A site made almost entirely of β-strands poses a twofold chemical problem: backbone groups that give up water need new hydrogen-bond partners, and the side chains between them need a complementary surface. Here the site belongs to a cytoplasmic protein from Actinomycetota, and the binder is a nanobody. All structures and binding effects described are computed predictions, not measurements.

The target sequence is MGRNDASSMGCTPNGSESTMTADDPLVTDPGHYRLLWENEHVRVLDYSDEPGDQTHPHHHPDSVMVTLTSFERQLTAGDRTAQVALDAGTAVWLAAQEHSGRNTGTTPTHTILIELKEATDTGVPTSVLGPSH

The starting nanobody is ELQLVESGGGLVQAGGSLTVSCAASGRTISDYPMAWSRQAPGKERELVAGILRNGSTLYADTVKGRFTISRDNAKNTLYLQMNSLKPEDTAMYYCAASKPSIDIFSDDFDYWGQGTQVTVSG

The predicted pose of the binder on its target:
């Protein structure tokens, strides 16, 4: 319910895809986050860890997280802490936030995080293969 | 349309246990991500526990180890088992659900019950 305004302060729309702030997960936790690819609409990260691993606090914009393993984690954001148990094959919305996490289970964490960028143009594409959508 | 009705609230002594229930009608609850939220007087509503369609769970750290969220699909009912109750758990407890296409842990839900009061003396 009460959301900190951190998600909008670290983003600059123009050219910011290659510029990372100090709270960017690729800066804070480069041993756990790896860039898969990026375009003008999304940045796609691979996250992995082992039981007992913990991240530094870092910031995510609005994102979709897809789990590739089942895992348990403790998530901390400011003074709030929650324990999650997620099954593999779960897709969840992650609202823009700053948090840290610790693997509290017995299995590795492996997720794909699809970070959304602010839309600048919603023009309709004119060609696709297969049925028109 | 999914309709949710809570029951099972009441007065209980600190250290005691209570189960609150949420009977659903109109739809099958196994298709919905669901949650229990609570609101104490003068406080903001807070998410207590959530359960996704695939059974993934979340618990606020303040209740972890004491509360258990579960579903009985045959009875179309969501439960919250509350153990080791503290006066701080005194609140109106709400059952909530999101649309099936939005399978997330949230405190912003599409469907809400009217709530059931839990009062812990101490």
């Amino acid at each position: 319910m009460g959301r900190n305004d951190a998600s909008s302060m670290g983003c600059t729309p123009n050219g910011s895809e290659s510029t990372m702030t100090a709270d960017d997960p690729l800066v804070t936790d480069p041993g756990h986050y790896r860039l898969l690819w990026e375009n003008e609409h999304v940045r796609v990260l691979d996250y992995s860890d082992e039981p007992g691993d913990q991240t530094h606090p870092h910031h995510h914009p609005d994102s979709v997280m897809v789990t590739l393993t089942s895992f348990e984690r403790q998530l901390t954001a400011g003074d709030r802490t929650a324990q999650v148990a997620l099954d593999a094959g779960t897709a969840v919305w992650l609202a823009a936030q700053e948090h840290s996490g610790r693997n509290t289970g017995t299995t590795p964490t492996h997720t794909i995080l699809i970070e959304l960028k602010e839309a600048t143009d919603t023009g309709v594409p004119t060609s696709v293969l297969g049925p028109s959508h | 349309e999914l309709q949710l009705v809570e029951s099972g609230g009441g007065l209980v002594q600190a250290g005691g246990s209570l189960t609150v229930s949420c009977a659903a009608s109109g739809r099958t609850i196994s298709d919905y991500p669901m949650a229990w939220s609570r609101q104490a007087p003068g406080k903001e509503r807070e998410l207590v526990a959530g359960i996704l369609r695939n059974g993934s769970t979340l618990y606020a750290d303040t209740v972890k180890g004491r509360f258990t969220i579960s579903r009985d699909n045959a009875k179309n009912t969501l439960y919250l088992q509350m153990n080791s109750l503290k006066p701080e758990d005194t609140a109106m407890y709400y059952c909530a659900a999101s649309k099936p296409s939005i399978d997330i842990f949230s405190d912003d839900f599409d469907y809400w019950g009217q709530g059931t009061q839990v009062t812990v003396s101490g």

Numbering is sequential along each chain, not by an antibody scheme, and residues belong to the binder unless assigned to the target. Initially, Thr57 and Tyr59 of CDR2 and framework Asp61 pair backbone to backbone with target Ala85, Gln83 and Thr81, while Ile104 and Phe105 of CDR3 meet target Trp93 and Leu86. Each mutant is made from, and compared with, the best design so far, the incumbent.

Asn54→Ser + Leu58→Phe + Phe105→Trp alters a hydrogen-bond partner of target Thr90, a leucine lying on target Ala82 and Val84, and the ring against target Leu86. The mutant ranks far lower. No reliable pose emerges; the larger rings may crowd the interface or serine may fall short, but these effects cannot be separated.

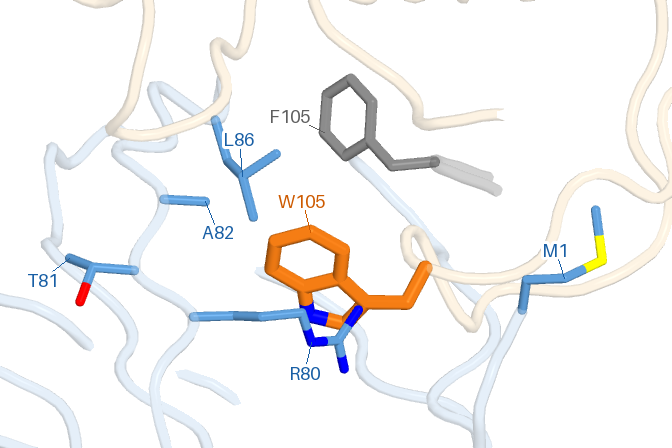
Phe105→Trp is overlaid on the earlier pose near target Arg80, Ala82 and Leu86, with the old side chain gray, the new orange and target residues blue. Dashes in these pictures mark polar contacts in a single prediction; the text follows the consensus of the predictions, so the two can differ.

Leu58→Ile alone reshapes the side chain over target Ala82 and Val84. It is predicted to strengthen binding and is carried forward. Isoleucine rests on target Val84, and the pose shifts, bringing Ile104 onto target Leu75 and Phe105 onto target Leu75 and Ala77. Its β-branching probably suits the extended backbone and lets CDR3 settle against more nonpolar surface.

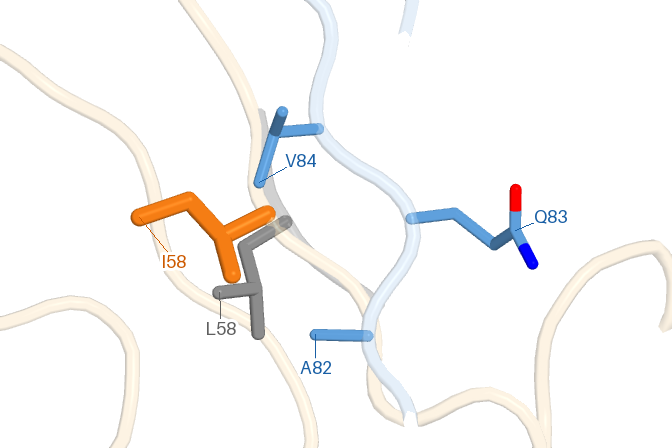
Leu58→Ile is shown beside target Ala82, Gln83 and Val84.

Thr57→Trp + Tyr59→Asn + Ile102→Glu changes the backbone partners of target Ala85 and Gln83, plus a CDR3 residue grazing target Val92 and Trp93. The calculation favors this mutant, which becomes the incumbent. Both backbone bonds persist, Trp57 covers target Gln83 and Ala85, and Glu102 finds no lasting contact. In the shifted pose Ile58 reaches target Ala82, while CDR3 gives up contacts with target Leu75, Ala77 and Arg80. The broad indole may drive the gain, although it is not tested alone.

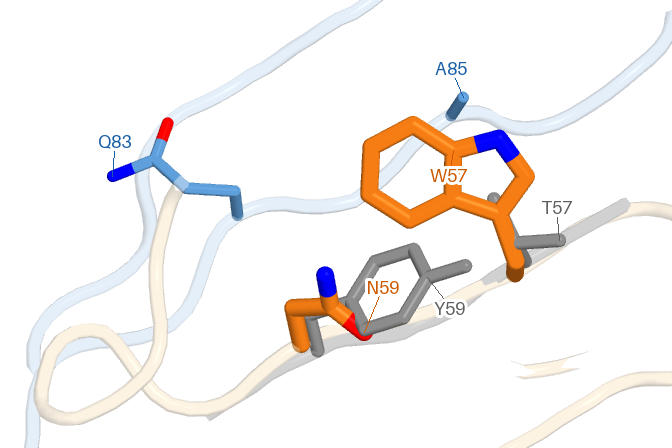
Thr57→Trp + Tyr59→Asn appears with target Gln83 and Ala85.

Asn54→Asp + Asp103→Gly + Phe105→Asn involves, respectively, the bond to target Thr90, a contact with target Trp93, and a ring now on target Val84 and Val92. Predicted binding weakens greatly, and the nanobody cannot be placed with confidence. Lost nonpolar packing is one plausible cause, and new negative charge near target Asp87 another.

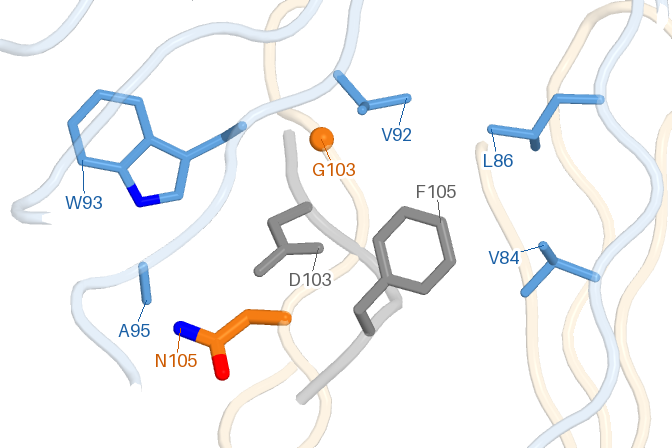
Asp103→Gly + Phe105→Asn is overlaid on the earlier pose near target Val84, Val92 and Trp93.

Asp103→Met exchanges the carboxylate against target Trp93 for a flexible thioether. The ranking is essentially unchanged, so aspartate stays. Methionine only brushes target Val92 and Trp93, apparently burying too little surface to matter.

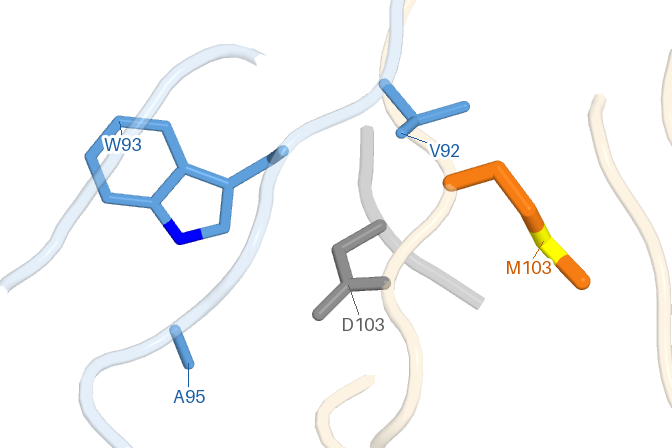
Asp103→Met is shown with target Val92, Trp93 and Ala95.

Ile58→Thr + Asn59→Gln + Asp103→Lys edits the cover of target Ala82 and Val84, the backbone partner of target Gln83, and the neighbor of target Trp93. This mutant ranks lower. Gln59 and Lys103 preserve their predecessors' contacts, whereas Thr58 retains only target Val84. Threonine keeps the branching, but its hydroxyl may suit this nonpolar patch poorly.

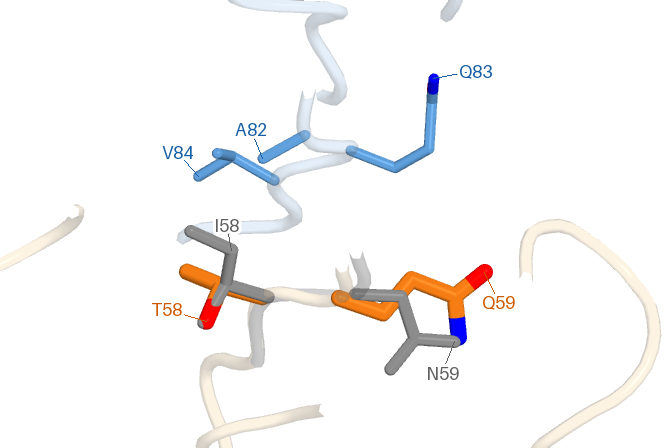
Ile58→Thr + Asn59→Gln appears beside target Ala82, Gln83 and Val84.

In Ser56→Val + Ile58→Leu + Phe105→Leu, the outgoing serine touches target Leu86 and bonds to the backbone of target Asp87, while the other two residues cover target Ala82, Val84 and Val92. The calculation strongly disfavors the combination and yields no dependable pose. Valine lacks the hydroxyl, Leu58 undoes an earlier gain and Leu105 offers less surface, so all three may contribute.

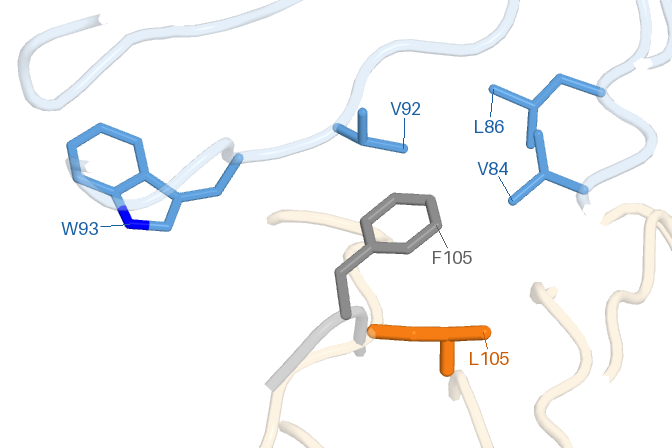
Phe105→Leu is overlaid on the earlier pose near target Val84, Leu86 and Val92.

Asn54→Lys puts a long cation in place of the amide bonded to target Thr90. This single edit is predicted to weaken binding sharply. The hydrogen bond disappears, and lysine merely skims target Asp87. A short, well-placed polar group seems more valuable here than a loosely opposed charge.

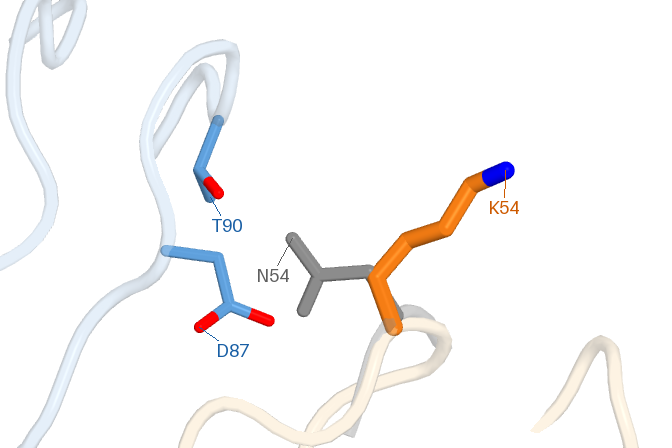
Asn54→Lys is shown with target Asp87 and Thr90.

Pro100→Gly changes a CDR3 residue that has no persistent target contact. The mutant ranks higher and becomes the incumbent. Glycine also stays clear, but Ile104 gains target Leu94 and the Phe105 backbone bonds to target Arg80, while Ile58 leaves target Ala82. Removing the proline ring probably frees the loop to position its other residues better.

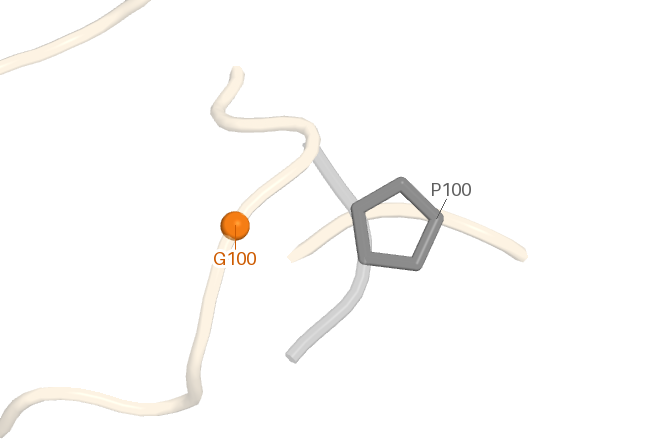
Pro100→Gly is shown with the old binder overlaid on the new pose and no target residue near enough to draw.

Ile58→Asp replaces the hydrocarbon on target Val84 with a carboxylate. It ranks far lower, with no trustworthy pose. The likely cost is stripping water from a charge against nonpolar surface, consistent with the milder loss in the Thr58 mutant.

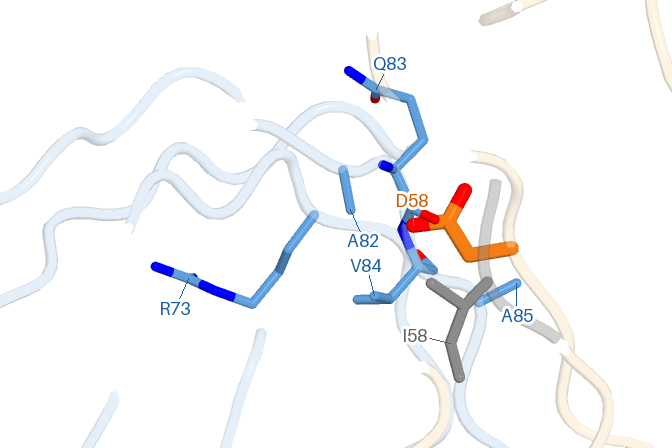
Ile58→Asp is overlaid on the earlier pose near target Ala82, Gln83 and Val84.

Asn59→Arg + Asp103→Met + Asp107→Trp alters the backbone partner of target Gln83, a glancing contact with target Trp93, and a salt bridge to target Arg80. Binding is predicted to strengthen, and all three edits are kept. Arg59 maintains the backbone bond, Met103 remains peripheral and Trp107 has no stable partner. Trp57 extends onto target Val84, while CDR3 loses its target Leu94 contact and backbone bond to target Arg80. These contacts do not readily explain the gain.

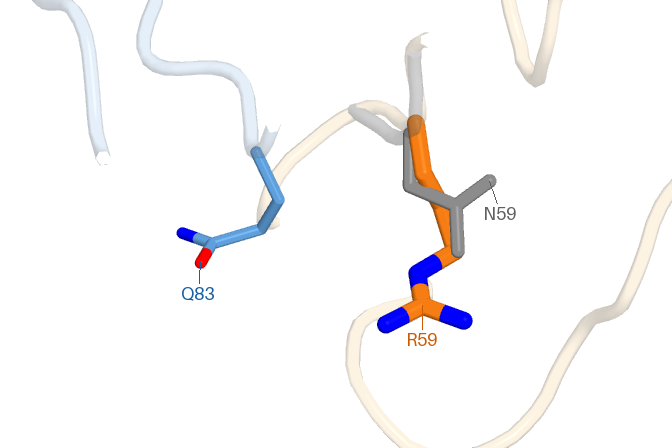
Asn59→Arg appears beside target Gln83.

Ser56→Ile + Arg59→Tyr + Ile104→Arg affects the serine at target Leu86 and Asp87, the partner of target Gln83, and the isoleucine on target Leu75 and Val92. The mutant is heavily disfavored, and its placement is uncertain. Losing the hydroxyl and pushing a charge into nonpolar surroundings are both plausible penalties.

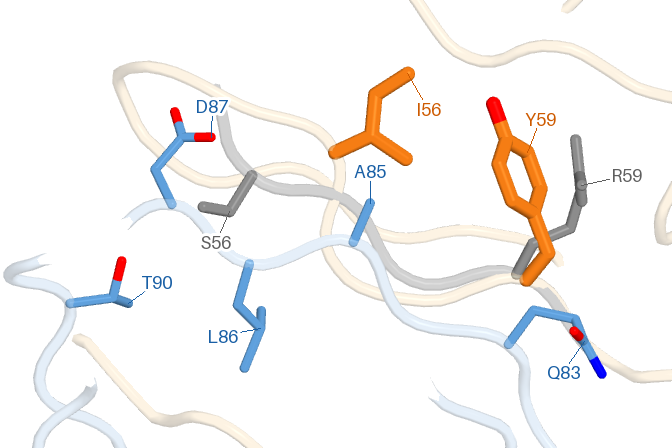
Ser56→Ile + Arg59→Tyr is overlaid on the earlier pose near target Gln83, Leu86 and Asp87.

Asn54→Ser + Glu102→Gln + Ser106→Trp replaces the partner of target Thr90, a glutamate that now rests on target Val92 and pairs backbones with target Trp93, and a serine grazing target Arg80. It ranks far lower. Trp106 covers target Ala77 and Arg80, and Asp61 bonds to target Gln74, but the hydrogen bonds at 54 and 102 vanish. Ile104 leaves target Leu75, and Phe105 loses the very residues Trp106 takes, suggesting that the indole displaces existing packing.

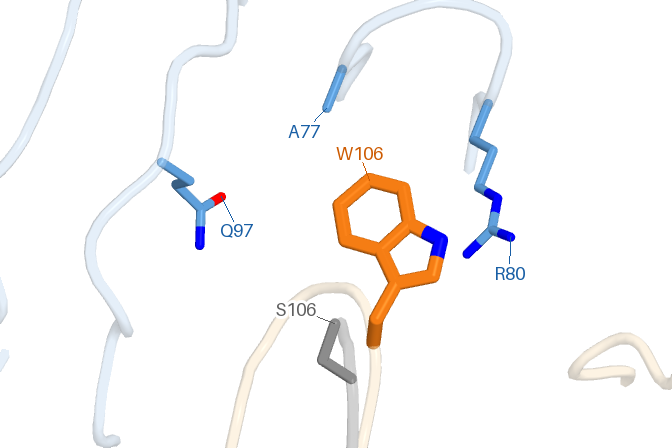
Ser106→Trp is shown with target Ala77, Arg80 and Gln97.

Glu102→His changes only the residue engaging target Val92 and Trp93. Predicted binding weakens. Histidine still lies against target Val92 but lacks the backbone bond to target Trp93, so the side chain may influence how well the main chain aligns.

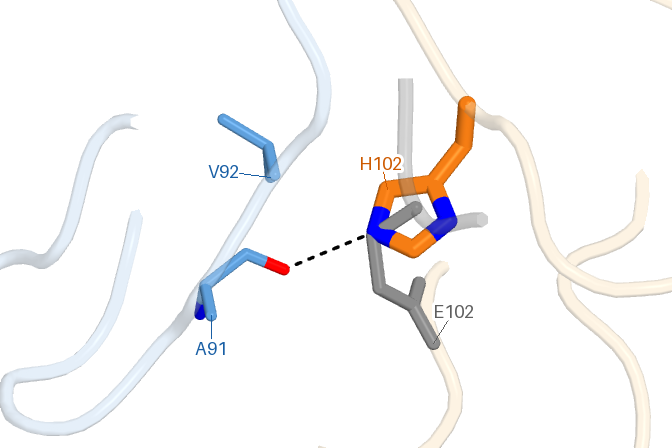
Glu102→His appears beside target Ala91 and Val92.

Ile104→Leu moves a methyl branch in the side chain on target Leu75 and Val92. The calculation has no clear preference, and isoleucine remains. Leucine meets target Leu86, Val92 and Leu94; meanwhile Ile58 regains target Ala82 and Phe105 leaves target Arg80. One set of nonpolar contacts apparently substitutes for another.

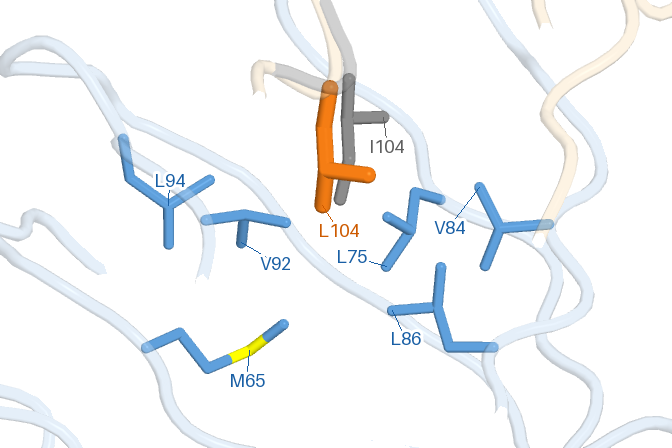
Ile104→Leu is shown among target Leu75, Leu86, Val92 and Leu94.

Trp57→Thr + Arg59→Tyr + Phe105→Trp restores two starting residues along target Gln83 to Ala85 and enlarges the ring on target Leu75, Ala77, Arg80 and Ala82. The mutant ranks lower. The backbone bonds survive, and Trp105 adds target Thr76, Thr81 and a hydrogen bond to target Gln97, but side-chain packing at 57 is gone. The reversions may outweigh the added contacts, if those help at all.

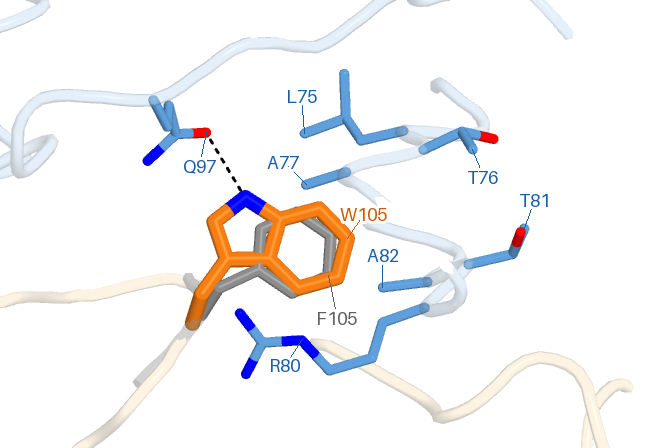
Phe105→Trp appears with target Leu75, Ala77, Arg80 and Gln97.

Asn54→Ser + Trp57→Thr + Glu102→Ile edits the residues facing target Thr90, target Gln83 to Ala85, and target Val92 and Trp93. Binding is predicted to weaken greatly, and no convincing pose is found. Disturbing three separate attachment points probably leaves too little to orient the nanobody.

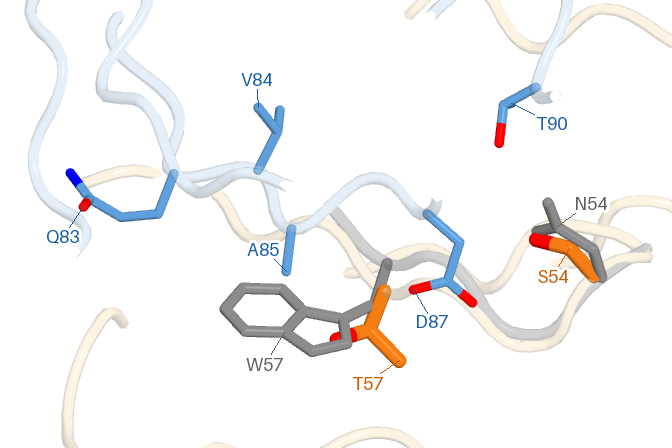
Asn54→Ser + Trp57→Thr is overlaid on the earlier pose near target Gln83, Ala85 and Thr90.

Ser56→Val + Trp57→Val + Arg59→His changes three CDR2 residues running along target Gln83 to Asp87. The calculation strongly disfavors it and leaves the binding mode unresolved. Loss of both the serine hydroxyl and the indole surface is a reasonable explanation.

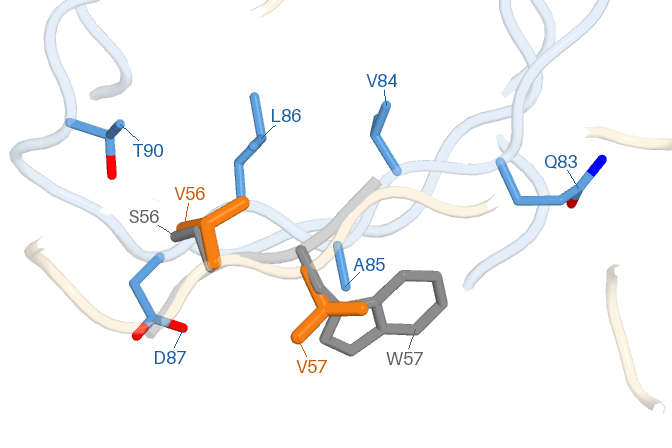
Ser56→Val + Trp57→Val is overlaid on the earlier pose near target Gln83, Ala85 and Asp87.

The best design overall carries Thr57→Trp + Leu58→Ile + Tyr59→Arg + Pro100→Gly + Ile102→Glu + Asp103→Met + Asp107→Trp. It ranks far higher than the start, with a confidently predicted interface.

Its sequence is ELQLVESGGGLVQAGGSLTVSCAASGRTISDYPMAWSRQAPGKERELVAGILRNGSWIRADTVKGRFTISRDNAKNTLYLQMNSLKPEDTAMYYCAASKGSEMIFSWDFDYWGQGTQVTVSG

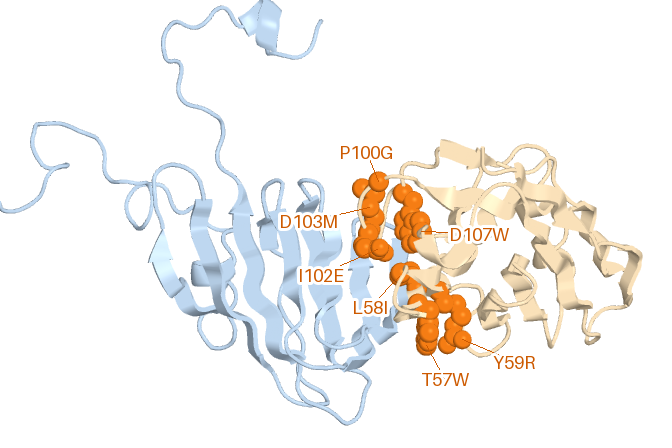
The final complex shows the target in pale blue, the binder in pale orange, and side chains that differ from the start as orange spheres.

The predictions favor a binder that pairs its backbone at 57, 59 and 61 with target Ala85, Gln83 and Thr81, then covers that strand with nonpolar surface. Position 58 prefers isoleucine against target Val84. Tryptophan at 57 and arginine at 59 accompany higher rankings, although both are tested only in combinations. Beside the strand, the favored designs keep short polar side chains, Asn54 for target Thr90 and Ser56 for the backbone of target Asp87, with only the former supported by an isolated edit.

In CDR3, the predictions favor glycine over proline at 100, glutamate at 102 with its backbone paired to target Trp93, and either isoleucine or leucine at 104. Phenylalanine at 105 persists in every incumbent, whereas 103 accepts aspartate or methionine alike. The calculations argue against polar or charged side chains at 58, lysine at 54 and histidine at 102. Less directly, they discourage branched hydrocarbons at 56, polar replacements at 104 and 105, and bulk at 106 that competes for surface already covered.